# Mutational trials of a nanobody against a NifU C-terminal domain-containing protein

The target is a bacterial NIF system FeS cluster assembly NifU C-terminal domain-containing protein.

Target sequence: MPARANTNTAAEPAGHGASGQPAARSHAATRERIGTIINLIRPAVQSDGGDVEFVEFTPGGVVRIRLHGACVGCPSSIITLKSGIERNLRDHVPEVVRVEAVE

Starting nanobody, numbered sequentially rather than by an antibody scheme: QVQLVESGGGLVQPGGSLRLSCAASGFPIELLPMTWVRQAPGKGPEWIADIYLKEPRIRDDSTKGRFTISRDNAKNTLYLQMTSLKPEDTALYYCTAGIPLGDGSRFLILYRGPGTQVTVSS

The two are predicted to dock like this:
């Protein structure tokens, strides 16, 4: 038997050389938190005739959203909403680097 | 379904005290900036106080030292403690929930309650 003290310690993950570091597991939990916050904002946007859809959370910390409806020719409204969503997410989810609006 | 419901208003004499409550449902109150706003008849809305990320801010003029904002996350309720009330404090008081804008000094209002009337009169 190995001469080490084995006191119910979790087994080590295989290899640190893989790009699939333990951050991938916390990535899924982080994605869930992002979704929760976006879902708080979504009904207010929907009641104004628009929508905000959570598209993806990248490994690099980018949250992609899709904005619908409202005034397509009113860029200041889109910029304001995206910026507010970004700030609120970053305040509660430090893993978020930025928010991008996609088509 | 997000809902904000204020209570605790009423008629009070000058110098009196009231504690306003804003019961929130549909979201944890600590996730969004929460604000107290008042509006007197014939006047525009007036920001009184807000709290976000455990950092309260209170209007730095006639209400400072008399009003205190707080929240109870377990009860999901926002409070405004008012003391030394004056006739000029007469207004409809309502709470809002929003998201931060720009550098975080201002908020976009997402949700608003119907308000509770405060009347300070002899």
């Amino acid at each position: 038997m190995p001469a080490r003290a084995n006191t119910n310690t979790a087994a080590e993950p295989a290899g640190h050389g893989a790009s699939g570091q333990p951050a991938a597991r916390s990535h899924a939990a982080t994605r869930e938190r992002i979704g929760t916050i976006i879902n708080l904002i979504r009904p207010a946007v929907q009641s104004d005739g628009g929508d905000v859809e959570f598209v993806e959370f990248t490994p690099g910390g980018v949250v992609r959203i899709r904005l619908h409806g409202a005034c397509v020719g009113c860029p200041s409204s889109i910029i304001t909403l995206k910026s507010g969503i970004e700030r609120n997410l970053r305040d509660h989810v430090p893993e978020v680097v930025r928010v991008e609006a996609v088509e | 379904q997000v809902q904000l419901v204020e209570s605790g208003g009423g008629l009070v004499q000058p110098g009196g005290s009231l504690r306003l409550s804003c019961a929130a449902s549909g979201f944890p109150i600590e996730l969004l900036p929460m604000t107290w706003v008042r509006q007197a008849p014939g006047k525009g809305p007036e920001w009184i106080a807000d709290i976000y990320l455990k950092e309260p801010r209170i209007r730095d003029d006639s209400t400072k030292g008399r009003f205190t904002i707080s929240r109870d996350n377990a009860k999901n309720t926002l409070y405004l403690q008012m003391t030394s009330l004056k006739p000029e404090d007469t207004a409809l008081y309502y709470c809002t929930a929003g998201i931060p804008l720009g550098d975080g000094s201002r908020f976009l209002i997402l949700y608003r309650g119907p308000g509770t009337q405060v009347t300070v009169s002899s």

All structures and binding outcomes are computed predictions, with no measurement behind them.

## Trial 1. G102P

G102P replaces a glycine in the binder's CDR3 that only grazes target R87. The variant is predicted to bind about as strongly as the starting design. P102 rests against target S83, but the pose shifts and binder D103 loses its backbone hydrogen bond to target R87. The gain and loss may offset each other, and the starting sequence remains the working design.

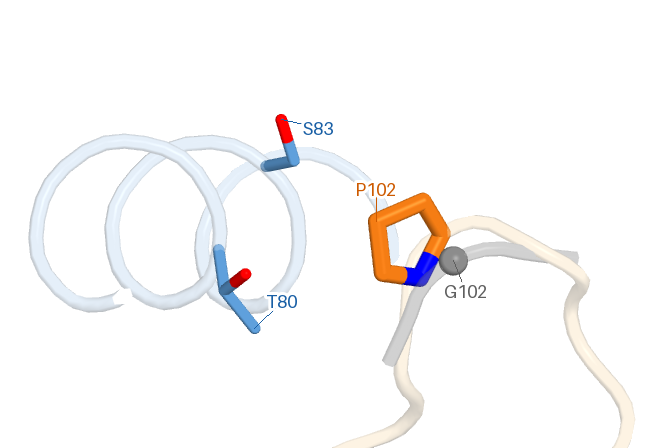
G102P near target T80 and S83, with the earlier binder overlaid on the new pose, the old side chain gray, the new one orange and target residues blue. These views use one predicted model apiece and draw its polar contacts as dashes; the text follows the consensus of the predictions, so the two can differ.

## Trial 2. G104Q

G104Q changes another CDR3 glycine in marginal contact with target R87. The variant's modelled grip on the target neither tightens nor loosens. Q104 finds no lasting partner, the pose shifts, and the backbone hydrogen bond from binder D103 to target R87 is again lost, which suggests that this bond is not essential. G104 stays.

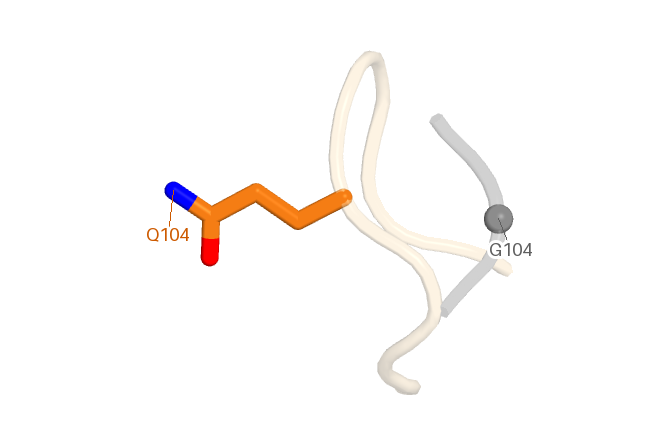
G104Q, with the earlier binder overlaid on the new pose and no target residue near enough to draw.

## Trial 3. L31F

L31F enlarges a CDR1 leucine that lies against target H92 and makes backbone hydrogen bonds to target N88 and H92. The predicted binding verdict is unfavorable. F31 keeps these contacts and adds target L40, but the pose shifts and binder I99 loses its packing against target N88. Accommodating the ring may disturb the fit nearby, and the mutation is not kept.

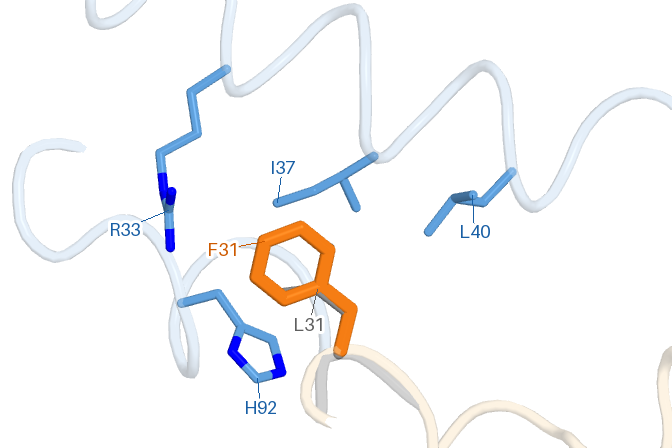
L31F near target R33, I37, L40 and H92, with the earlier binder overlaid on the new pose.

## Trial 4. E30I

Here E30I is examined, at a CDR1 glutamate that just brushes target H92. Predicted binding is essentially unaffected by it. I30 makes the same glancing contact, so the position appears too peripheral for an exchange of charge for hydrophobic bulk to matter. The working design retains E30.

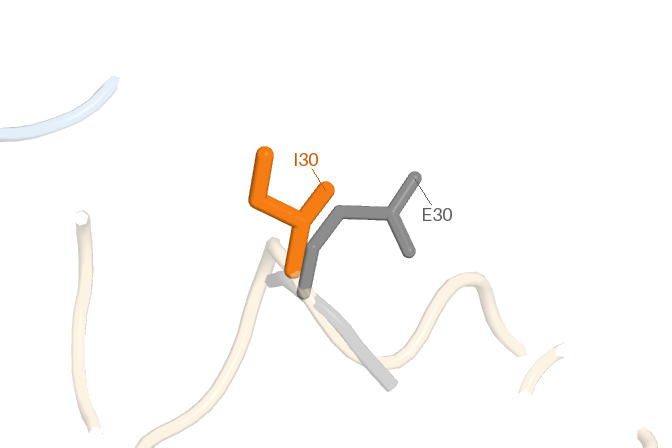
E30I, with no target residue near enough to draw.

## Trial 5. E30D and L31F

E30D shortens the glutamate that brushes target H92, while L31F replaces the leucine that contacts target N88 and H92. Incorporating both is expected to reduce affinity. D30 stays marginal, and F31 keeps the backbone hydrogen bonds but packs against target I37 instead of H92. Because L31F is unfavorable alone, it is the likelier cause, although E30D is not tested separately. Neither is kept.

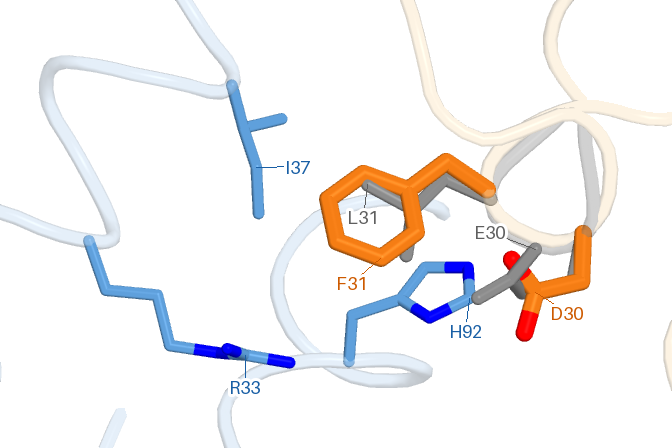
L31F and E30D near target R33, I37 and H92, with the earlier binder overlaid on the new pose.

## Trial 6. I99Y

I99Y replaces a CDR3 isoleucine seated against target I41, G84 and N88, all in helices. The variant is predicted to bind less strongly. Y99 keeps those partners and reaches target I85, while binder L32 comes to rest on target L40. These added contacts do not explain the decline, though the rigid ring or its hydroxyl may fit poorly in this largely nonpolar site. I99 is retained.

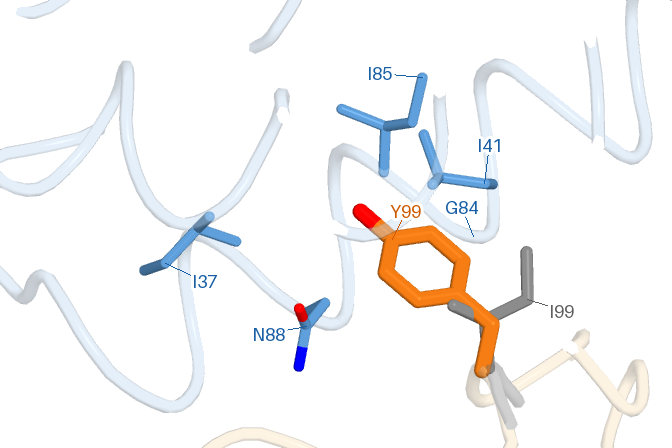
I99Y near target I37, I41, G84, I85 and N88, with the earlier binder overlaid on the new pose.

## Trial 7. I99F and L101G

I99F puts a ring without a hydroxyl at the position facing target I41, G84 and N88, and L101G removes a CDR3 side chain that covers target T80. The variant's computed grip loosens. F99 adds target I85 and binder L32 meets target L40, but G101 has no stable contact, and binder D103 loses its backbone bond to target R87. Aromatic bulk, lost packing or greater loop flexibility could each contribute. Both mutations are discarded.

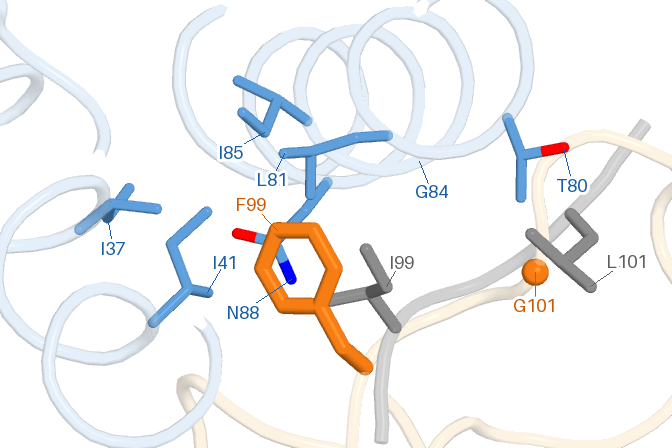
I99F and L101G near target I37, I41, T80, L81, G84, I85 and N88.

## Trial 8. L32D

L32D introduces a negative charge at a CDR1 leucine that only skims target N88. The predicted binding verdict is strongly unfavorable. The variant cannot be placed reliably on the target, so no new contacts can be assigned. A plausible reason is the cost of stripping water from a carboxylate beside the nonpolar target L40. The working design is unchanged.

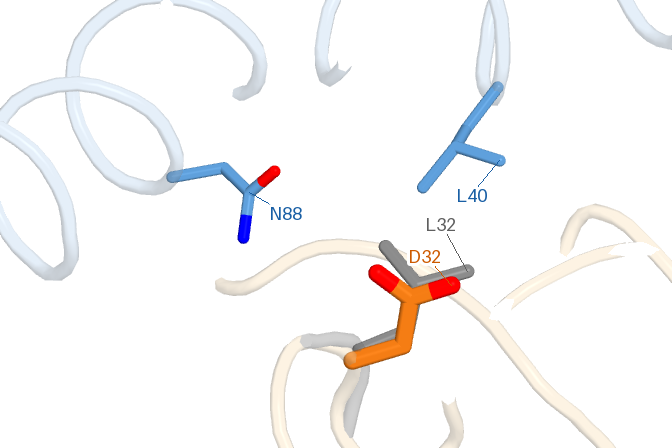
L32D near target L40 and N88, with the variant overlaid on the earlier design's pose.

## Trial 9. D103Y

Here D103Y is examined, at a CDR3 aspartate linked to target R87 by a backbone hydrogen bond. Predicted binding is enhanced by it. Y103 lies along target R87 and hydrogen bonds to target E86 and R90. Binder G104 gains a backbone bond to target R87, while binder Y52 loses its bond to target H92. Tyrosine probably helps by offering a flat face to the arginine and reaching charged neighbors that aspartate cannot. D103Y enters the working design.

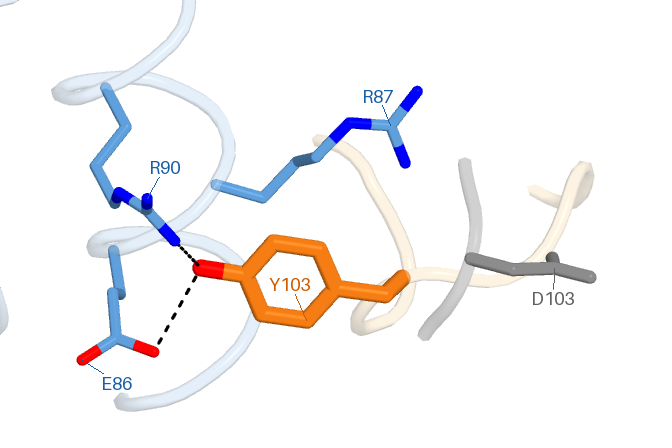
D103Y near target E86, R87 and R90.

## Trial 10. F27P and Y52L

F27P replaces a CDR1 ring resting on target L40, and Y52L replaces a CDR2 tyrosine that hydrogen bonds to target N88 and D91 and packs against the latter. Incorporating both is expected to reduce affinity greatly. P27 still meets target L40, but L52 merely grazes target R87.

Binder E30 and L53 gain contacts with target H92, and binder L31 with target I37. However, hydrogen bonds from binder Y103, G104 and Y111 to target E86, R87 and A44, respectively, disappear. Leucine's inability to replace the tyrosine's hydrogen bonds is a plausible cause, but proline may also distort CDR1. Neither mutation is kept.

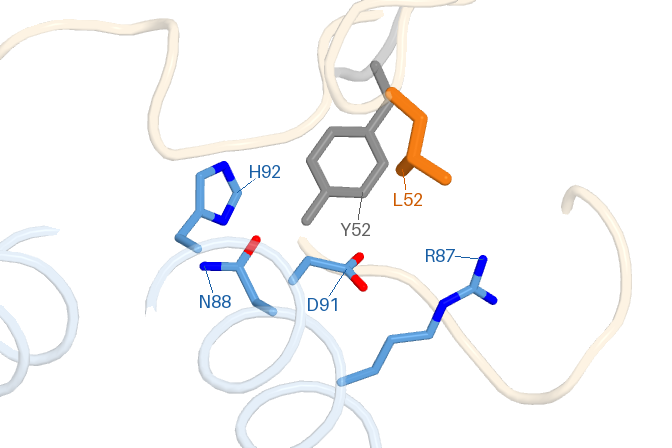
Y52L near target R87, N88, D91 and H92.

## Trial 11. P28E and I99L

P28E changes a CDR1 proline with no persistent target contact, and I99L moves the branch point of the side chain facing target I41, G84 and N88. The variant is predicted to bind more strongly. E28 remains unengaged, L99 adds target I85, and binder L108 settles against target L81. The gain comes although binder Y103 loses its bond to target E86 and its packing against target R87, and binder G104 loses its bond to that arginine.

Leucine may suit the nonpolar site without the bulk of a ring, but an indirect effect of P28E cannot be excluded. Both mutations join the working design.

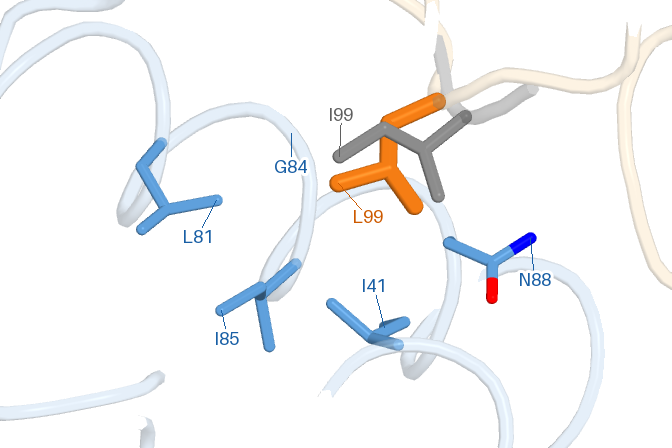
I99L near target I41, L81, G84, I85 and N88.

## Trial 12. S105G

S105G removes a CDR3 side chain that has no stable partner on the target. The variant's modelled grip is about the same. G105 is equally unengaged, consistent with a position outside the interface, and S105 stays.

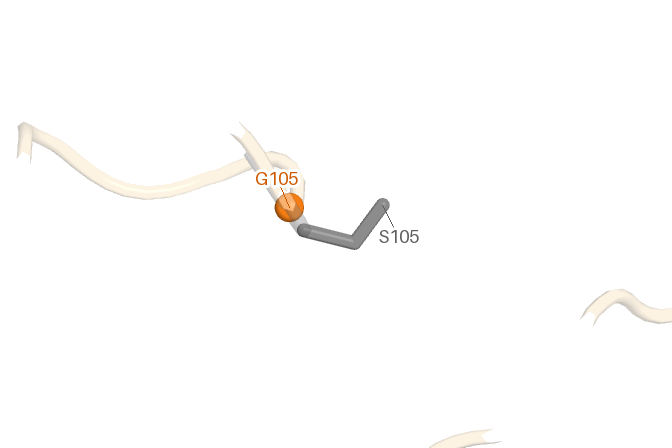
S105G, with no target residue near enough to draw.

## Trial 13. P100G

P100G replaces a CDR3 proline pressed against target R87 and N88. The computed binding verdict is unfavorable. G100 only brushes target G84 and R87. Binder L108 loses its packing against target L81, and binder Y111 loses both packing and a hydrogen bond at target A44, although binder Y52 regains its bond to target H92. These wider losses suggest that proline holds CDR3 in shape as well as providing contact. P100 is retained.

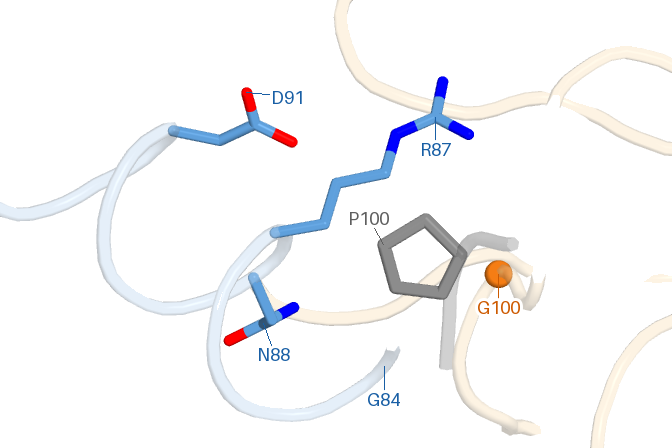
P100G near target G84, R87, N88 and D91.

## Trial 14. L31R

Here L31R is examined, at a leucine that now sits against target L40 and H92 and makes backbone hydrogen bonds to target N88 and H92. Predicted binding is diminished by it. R31 preserves the backbone bonds but loses the packing. A long, charged side chain probably covers this patch less well than a compact nonpolar one, and L31 stays.

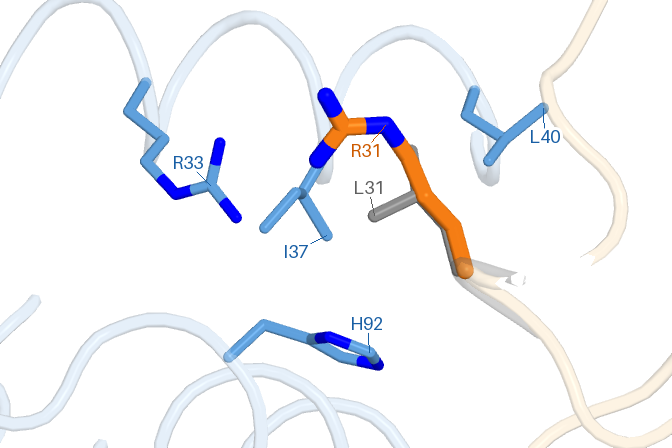
L31R near target R33, I37, L40 and H92.

## Trial 15. L32F

L32F enlarges the CDR1 leucine that only skims target N88. Incorporating it is expected to boost affinity. F32 packs against target L40, I41 and N88, and binder Y52 recovers its hydrogen bond to target H92. The ring appears to fill a largely nonpolar space that leucine leaves partly empty, which also fits the poor outcome with aspartate. L32F enters the working design.

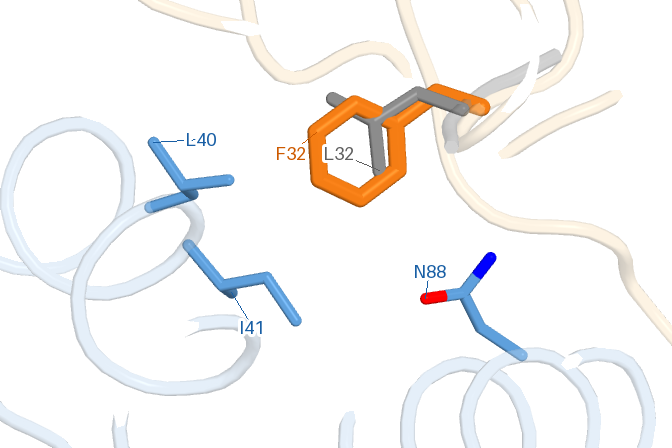
L32F near target L40, I41 and N88.

## Trial 16. E30D and F32L

E30D shortens the glutamate beside target H92, and F32L restores leucine in place of the ring that contacts target L40, I41 and N88. The variant is predicted to bind less strongly. D30 remains marginal and L32 keeps only target L40. Binder L31 also meets that leucine, but binder Y52 loses its bond to target H92. Given trial 15, removal of the ring is the likely cause. Neither mutation is kept.

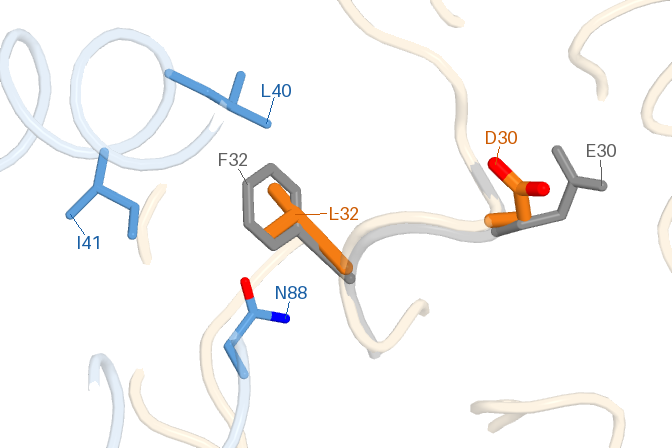
F32L and E30D near target L40, I41 and N88.

## Trial 17. F27Y

F27Y adds a hydroxyl to the CDR1 ring that rests on target L40. The variant's predicted grip neither tightens nor loosens. The pose shifts, but Y27 keeps the same partner and gains no hydrogen bond to the target, suggesting that the ring alone supplies the contact. F27 stays.

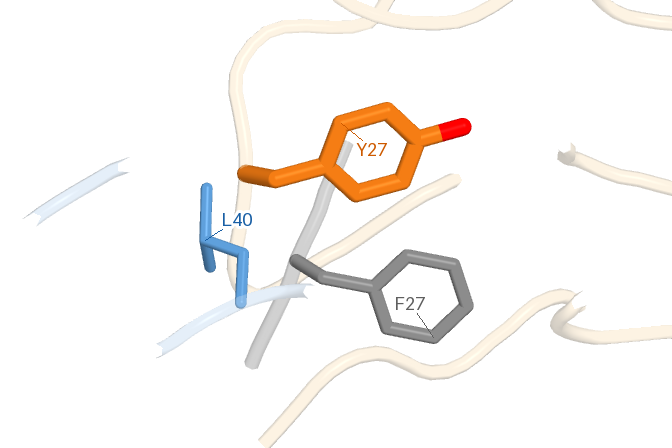
F27Y near target L40.

## Trial 18. G102N

G102N gives a polar side chain to a CDR3 glycine that grazes target R87. The predicted binding verdict is neutral. N102 makes the same slight contact, and together with the proline variant this suggests a tolerant position. The working design is unchanged.

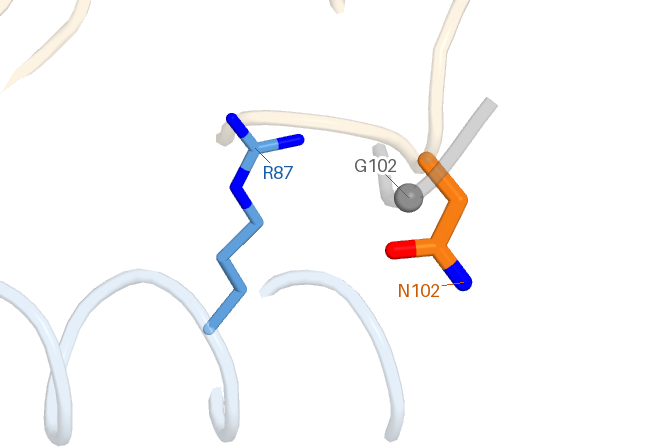
G102N near target R87.

## Final design

The best design is the working design from trial 15, which carries P28E, L32F, I99L and D103Y. It is predicted to bind far better than the starting nanobody, and its interface is modelled with confidence.

Final sequence: QVQLVESGGGLVQPGGSLRLSCAASGFEIELFPMTWVRQAPGKGPEWIADIYLKEPRIRDDSTKGRFTISRDNAKNTLYLQMTSLKPEDTALYYCTAGLPLGYGSRFLILYRGPGTQVTVSS

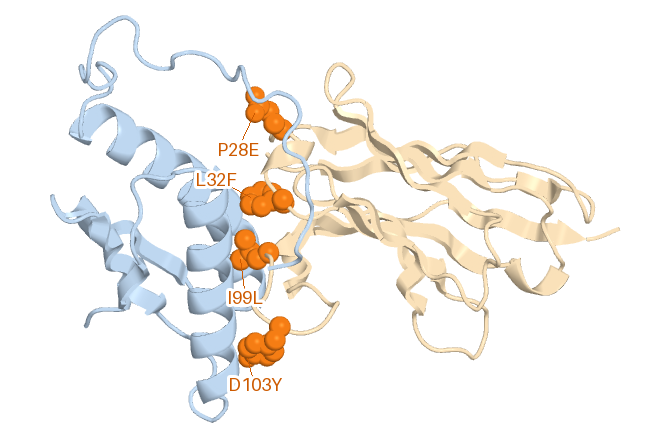
The final complex, with the target pale blue, the binder pale orange and side chains that differ from the start shown as orange spheres.

## What the target wants from a binder

The predictions favor nonpolar side chains sized to fit the helical surface around target L40, I41, G84, I85 and N88. Phenylalanine is preferred at binder position 32, whereas leucine does better than phenylalanine or arginine at 31. Position 99 favors an aliphatic residue, with leucine supported only in combination with P28E. Binder P100 covers target R87 and N88 and probably braces CDR3. Around this core, binder F27, L101, L108, L110 and Y111 extend the contact across target L40, I41, A44, T80 and L81.

The polar side of the site is met by backbone hydrogen bonds from binder L31 and by binder Y52, which bonds to target N88, D91 and H92, with binder L53 also against that aspartate. Tyrosine is favored over aspartate at binder position 103, although its initial contacts do not persist in the final model.

The predictions argue against charge at binder positions 31 and 32, aromatic rings at 31 and probably 99, glycine at 100, and the combination of F27P with Y52L. The single mutations tried at positions 30, 102, 104 and 105 make little difference, as does tyrosine at 27. Added contacts alone do not ensure stronger predicted binding, and extra bulk appears to help only where the target leaves room for it.